The target is small ribosomal subunit protein uS8 from Katanobacteria, or possibly one domain of it. The site of interest combines strands, loops and a short helical stretch, with aromatic and aliphatic side chains lying among charged ones.

Target sequence: MVMDTISNMLSSIKNASAVGKEFVELPYTKVNEAILEVLKKADFVAEAKVFKEKESSHKSLHIDLLYDDLGAPKIRKAGRISKPGRRIFKGYTELKRFVPGTGVWVVSTPRGILSSNEAKSKKLGGEIICEVM

The starting binder, a helical minibinder of 73 residues: DEDEEEMERLFRMIFELLFEIYEYIEEIGDEEKEEAAEKLEEELDNAKSIEDYEKIFAKAERLLEELEEEAQQ

Structure prediction before any mutation:
């Protein structure tokens, strides 16, 4: 079975954070880059950069992980919500609003991949990709 | 619940149309049709019945057709 690249990224970040790694590197996808931008804006990752190693034919993502003042990982939970066999769409009033720093829904809207707070303020509903807390 | 499943299906179908609509709007830059798409989002959020969703679906189909014709010019 072909692995879901979004689920793979989320699992990789969560696992690396749990053991205190400074960064994770993963194969590039356009969707994962957009998800990471949302996570960066919500302060769940420090940075995400696209790079290509010497002699590699494909691009990769370098993801700098975040920890709080006590050394605990910023991301404690990360999971897919919408899946190919059961896609989850919600209107903007049904999107979860988070106190900044406590969590985020990453939402695929007709105008881009946004946080639930941003999608809600722009009155855009869409597909709920994942939840990060 | 079968009514809930049908409403979820219609919701998904309408958003799939909106995704295509906004692709055309970004490419063409039609402010009037952008306002129409935003209005459809509001109607969808206020919709309460399968009949409401079906009306919104028909409007989204027409808007997409108009954008497709505009893009060919």

All structures here are predicted, and every outcome is computed from them rather than measured. Each design is built on the best one so far, called the template. Substitutions are always in the binder, and the partners they touch belong to the target.

What does F15→H + E16→N + Y22→K do in helix 1? The starting binder has no reliable placement on the target, so the old residues have no assignable partners. The design ranks worse. Its placement is also uncertain, leaving the cause unclear.

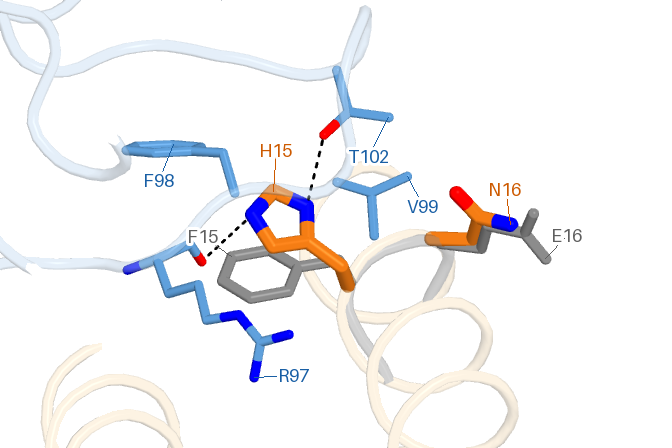
F15→H and E16→N with target R97, F98, V99 and T102, the old binder overlaid on the new pose; old side chains are gray, new ones orange and target residues blue. Throughout, dashed lines are the polar contacts of just the one model drawn; the text goes by what most predictions agree on, which may be fewer bonds.

How does F15→W + E34→L + E41→P fare, spanning helices 1 and 2 of the same unplaced template? The modelled interaction gets weaker, and no clear pose emerges. Proline may disrupt helix 2, but its effect cannot be separated from the others.

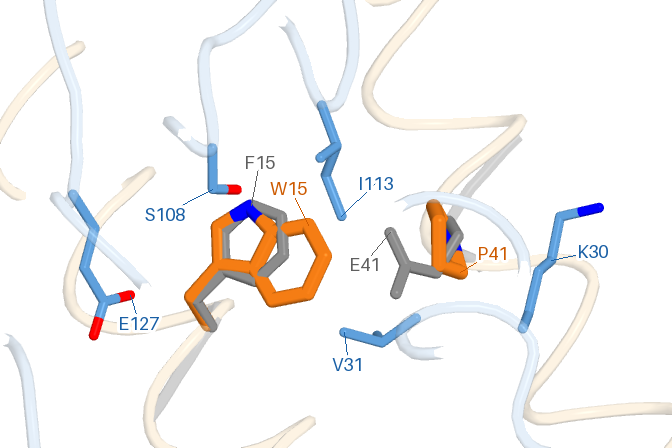
F15→W and E41→P with target K30, V31, S108, I113 and E127, the old binder overlaid on the new pose.

What happens when F11→E swaps a helix 1 ring, its partners unknown, for an acid? The substitution is computed to be unfavorable. There are still no trustworthy contacts to explain why.

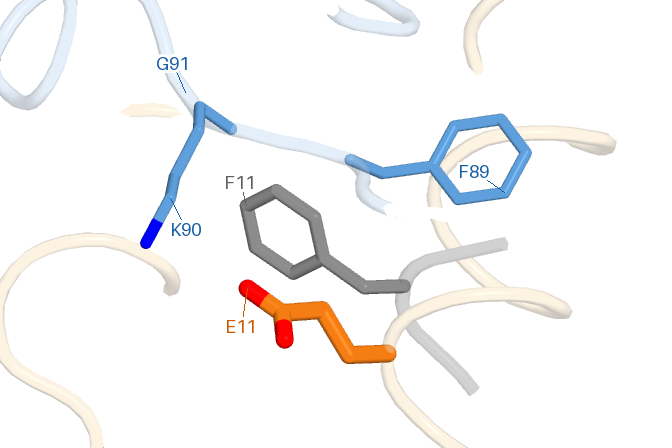
F11→E with target F89, K90 and G91.

And R12→F, which trades the neighboring positive charge, also without known partners, for a ring? This ranks worse, and the binder's position stays unresolved.

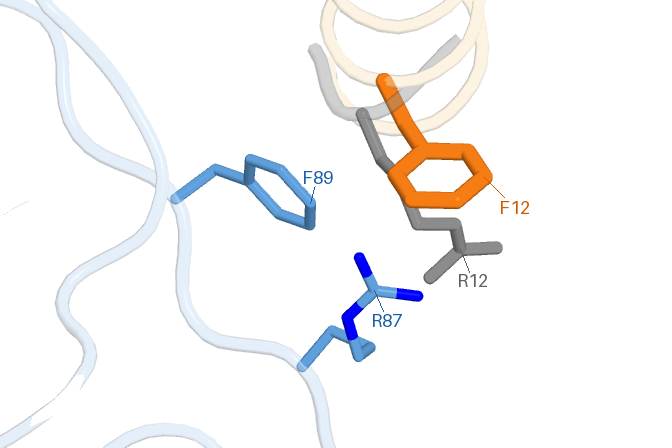
R12→F with target R87 and F89.

What about F11→K, putting a positive charge where the unplaced phenylalanine sits? The modelled interaction gets stronger, and this design becomes the template. The binder now has a defined pose, with K11 lying against target F89 and forming a salt bridge to E94. Lysine probably suits this spot because its hydrocarbon stem can cover the ring while its tip meets the acid, which glutamate would repel.

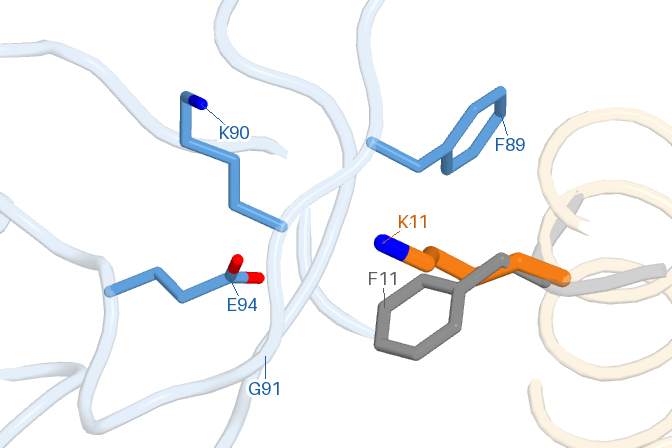
F11→K with target F89, K90, G91 and E94.

Does A36→M matter, at a helix 2 position with no consistent target contact? The ranking is essentially unchanged, and the template keeps alanine. Methionine finds no partner either, which likely explains why it is predicted to be tolerated.

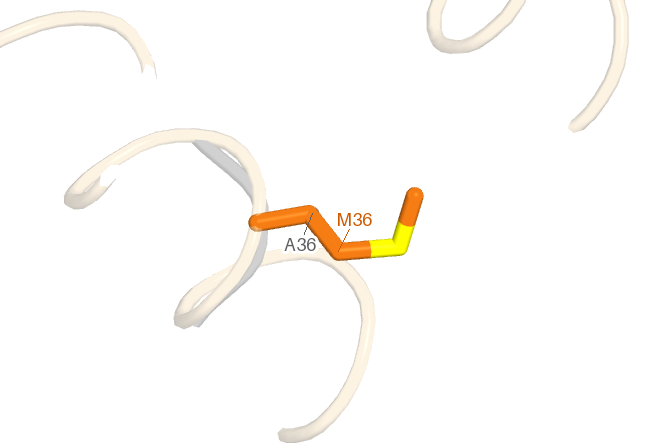
A36→M, with no target residue near enough to draw.

What follows from R12→Q + E38→D + E42→D? R12 rests on target F89, while in helix 2, E38 has no steady partner and E42 grazes Y92. The combination is predicted to be advantageous and is carried forward. Q12 still rests on F89, D38 forms a salt bridge with R111, and D42 hydrogen-bonds to Y92. The shorter acids may position their carboxylates better, though no single substitution can be credited.

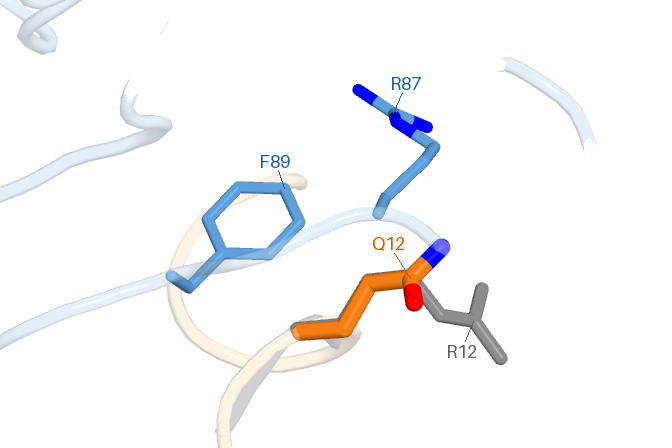
R12→Q with target R87 and F89.

How does D38→E + E41→L + D42→E compare? The two aspartates engage target R111 and Y92, and E41 lies against L124 while hydrogen-bonding to the G125 backbone. The design ranks about level with the template, which stays. E38 now only brushes R111, E42 brushes K123, and L41 skims Y92, K123, L124 and G125. These looser contacts do not explain why the ranking holds.

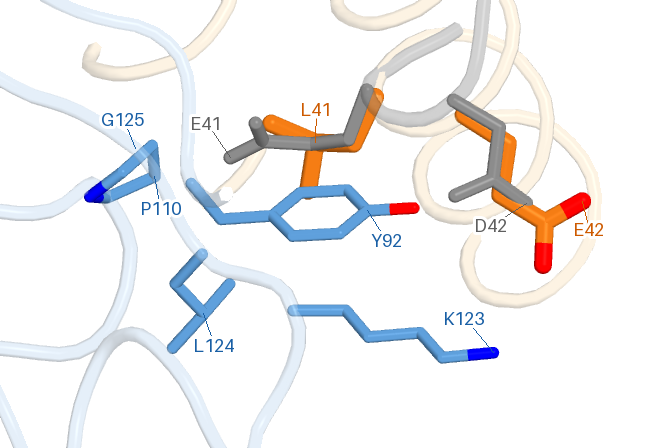
E41→L and D42→E with target Y92, P110, K123, L124 and G125.

What if K11→A trims the side chain that meets target F89 and E94? The design ranks worse, so lysine stays. Alanine holds neither partner, and a new salt bridge from binder E8 to target R86 apparently cannot compensate. This suggests that lysine contributes through its own contacts, beyond simply displacing phenylalanine.

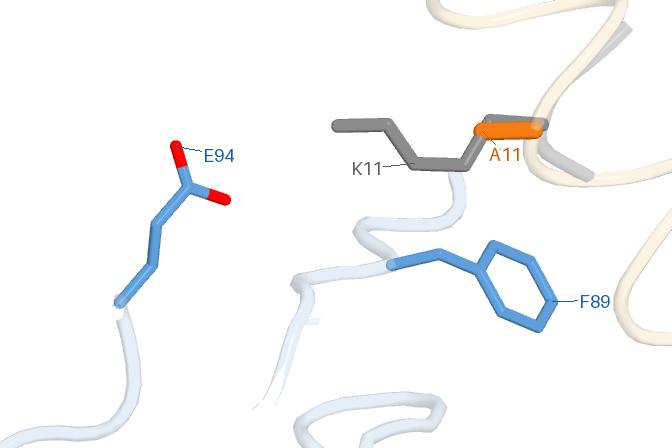
K11→A with target F89 and E94.

What does F15→L do, where the helix 1 ring nestles against target F89, K90, G125 and G126? The modelled interaction gets much weaker, and the binder can no longer be placed reliably. Glycines leave backbone exposed, and a flat ring probably covers that surface better than branched leucine can.

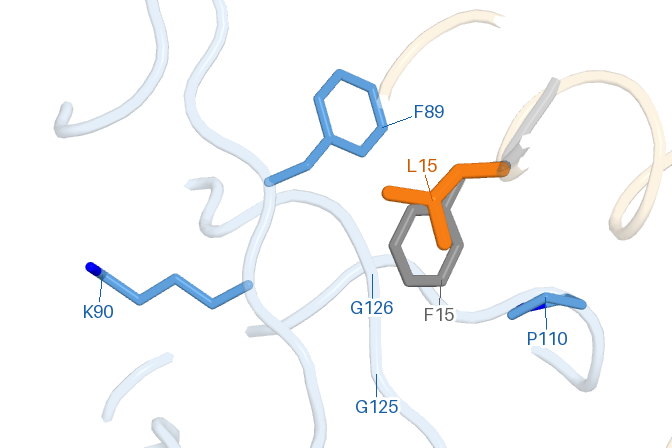
F15→L overlaid on the template's pose, with target F89, K90, P110, G125 and G126.

What comes of D3→E + S49→T + F57→K? These positions lie in helix 1, a loop and helix 3, respectively, and none steadily touches the target. The set is computed to be favorable and joins the template. The new residues make no steady contact either, so the interface offers no explanation; an effect on the binder's own fold is possible.

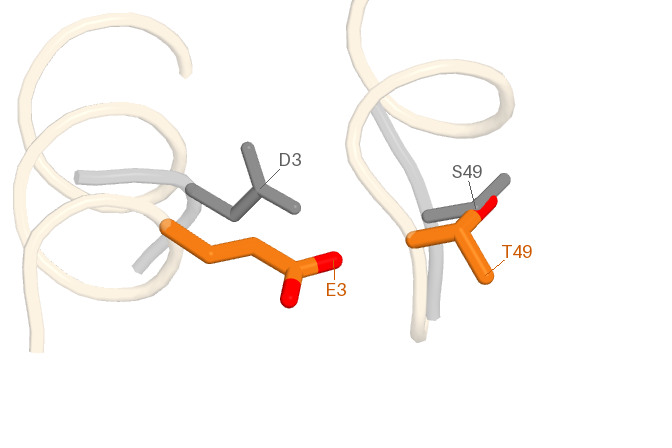
D3→E and S49→T, with no target residue near enough to draw.

How does E16→F fare, replacing a helix 1 acid paired with target R87? It is predicted to be damaging and is dropped. F16 settles against target F89, but that contact seems to be worth less than the lost salt bridge.

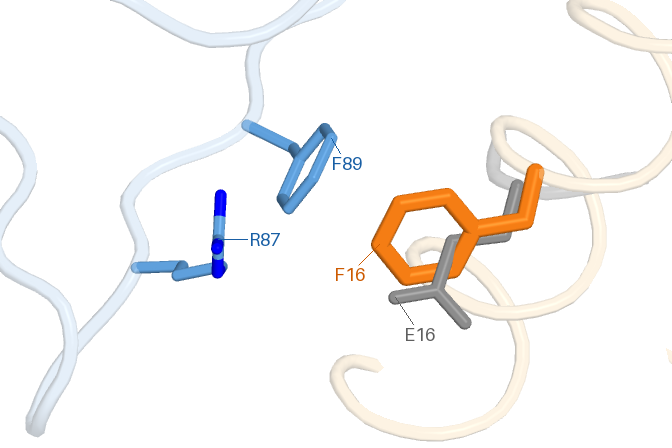
E16→F with target R87 and F89.

What is the effect of K11→R + F15→K + L18→F in helix 1? K11 meets target F89 and E94, F15 covers the patch around G125, and L18 leans on P110. The design ranks far worse and has no dependable pose. Losing the F15 ring is a plausible cause, given the leucine result, but the other substitutions may contribute.

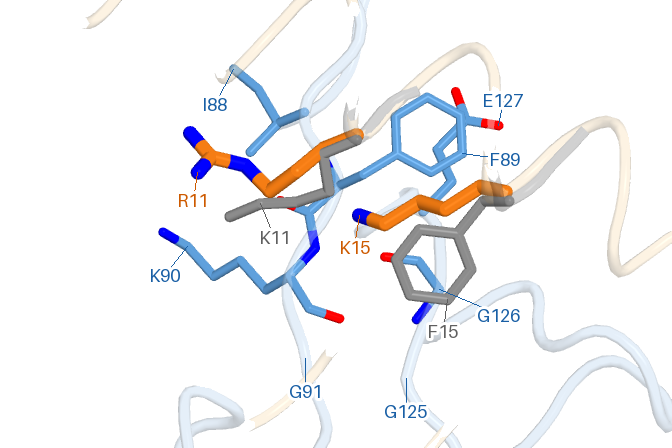
F15→K and K11→R overlaid on the template's pose, with target I88, F89, K90, G91, G125, G126 and E127.

Where does E8→D + Y22→R + D42→S lead? In helix 1, E8 grazes target F89 and Y22 lies against P110 and R111, while D42 supplies the hydrogen bond to Y92. The combination is computed to be strongly unfavorable, and the pose becomes uncertain. Arginine might repel target R111 and serine might lose the hydrogen bond, but neither effect is isolated.

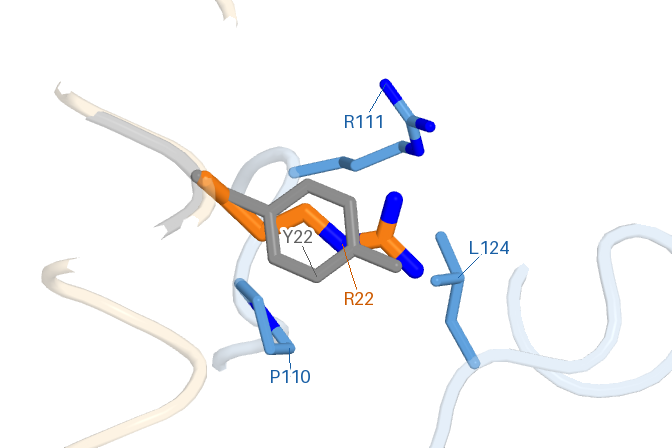
Y22→R overlaid on the template's pose, with target P110, R111 and L124.

What happens with E41→M, at the acid that touches target L124 and hydrogen-bonds to the G125 backbone? The modelled interaction gets much stronger, making this the template. M41 fits against Y92, P110 and L124, while binder L18 loses its contact with P110. A long, flexible, nonpolar side chain probably fills this hydrophobic patch well enough to outweigh the lost hydrogen bond. Leucine, tried alongside other substitutions, only skimmed the area.

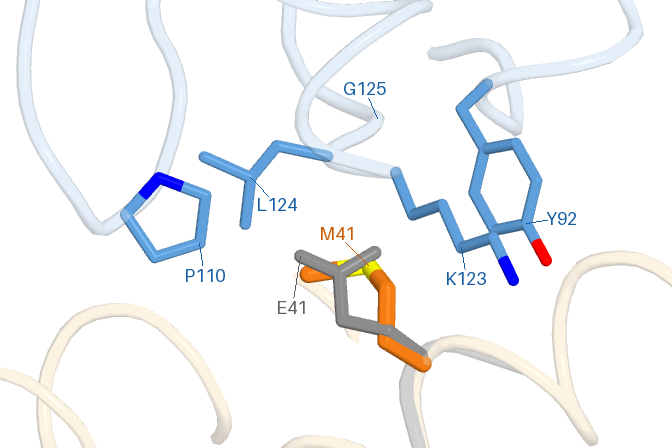
E41→M with target Y92, P110, K123, L124 and G125.

How does this template respond to F15→A, removing the ring from target F89, K90, G125 and G126? The substitution is predicted to be severely damaging, and no reliable pose remains. Even with M41 present, a methyl group seems far too small to cover that surface.

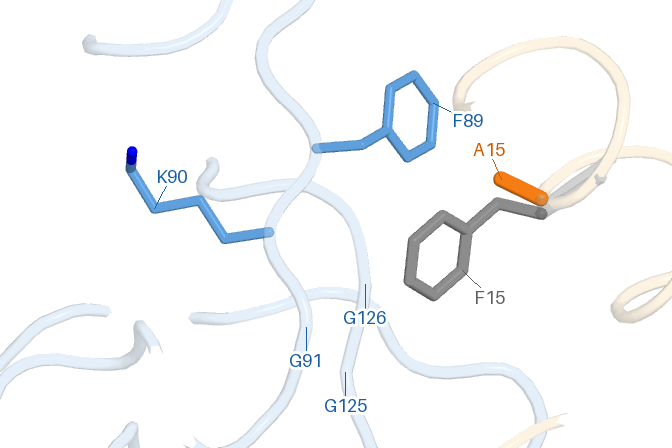
F15→A overlaid on the template's pose, with target F89, K90, G91, G125 and G126.

What does Y22→V do, where tyrosine spans target P110 and R111? It ranks worse, so tyrosine stays. Valine keeps only P110, although binder E34 now presses against R111. The smaller side chain probably lacks the reach to cover both partners.

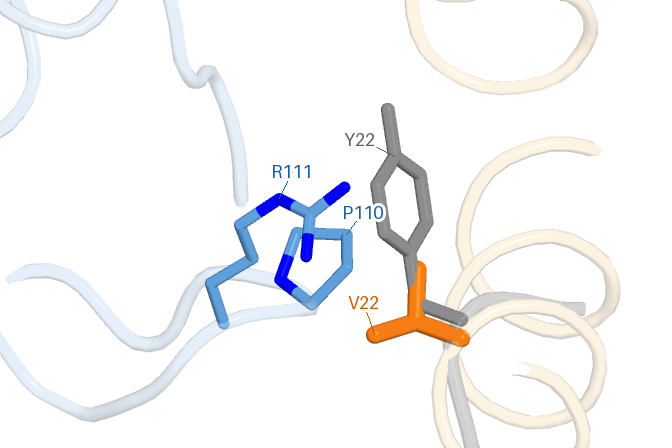
Y22→V with target P110 and R111.

The best design overall carries D3→E + F11→K + R12→Q + E38→D + E41→M + E42→D + S49→T + F57→K. It ranks far better than the start and has a confidently predicted interface.

Its sequence: DEEEEEMERLKQMIFELLFEIYEYIEEIGDEEKEEAADKLMDELDNAKTIEDYEKIKAKAERLLEELEEEAQQ

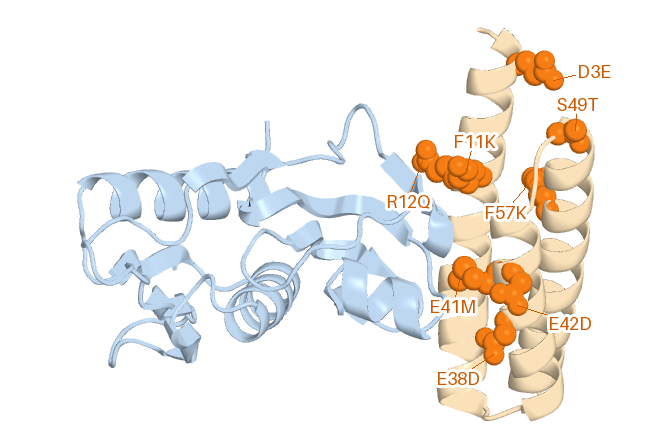
The whole final complex, with the target pale blue, the binder pale orange and side chains that differ from the start as orange spheres.

For this target, the predictions favor a nonpolar center presented by binder helices 1 and 2. It consists of phenylalanine at position 15 over target F89, K90, G125 and G126, tyrosine at 22 across P110 and R111, and flexible methionine at 41 against Y92, P110 and L124. Binder F19 also covers target S108, T109 and P110, though no substitution tests it.

Around that center, they favor complementary polar groups: lysine at 11 for target F89 and E94, and an acid at 16 for R87. In the best model, binder E34 and D38 also pair with target R111, Q12 rests on F89, D42 hydrogen-bonds to Y92, and D45 to Y92 and T93, but their individual worth is not established. The predictions argue against replacing the ring at 15, shrinking residue 22, putting alanine or an acid at 11, and trading the salt bridge at 16 for aromatic bulk.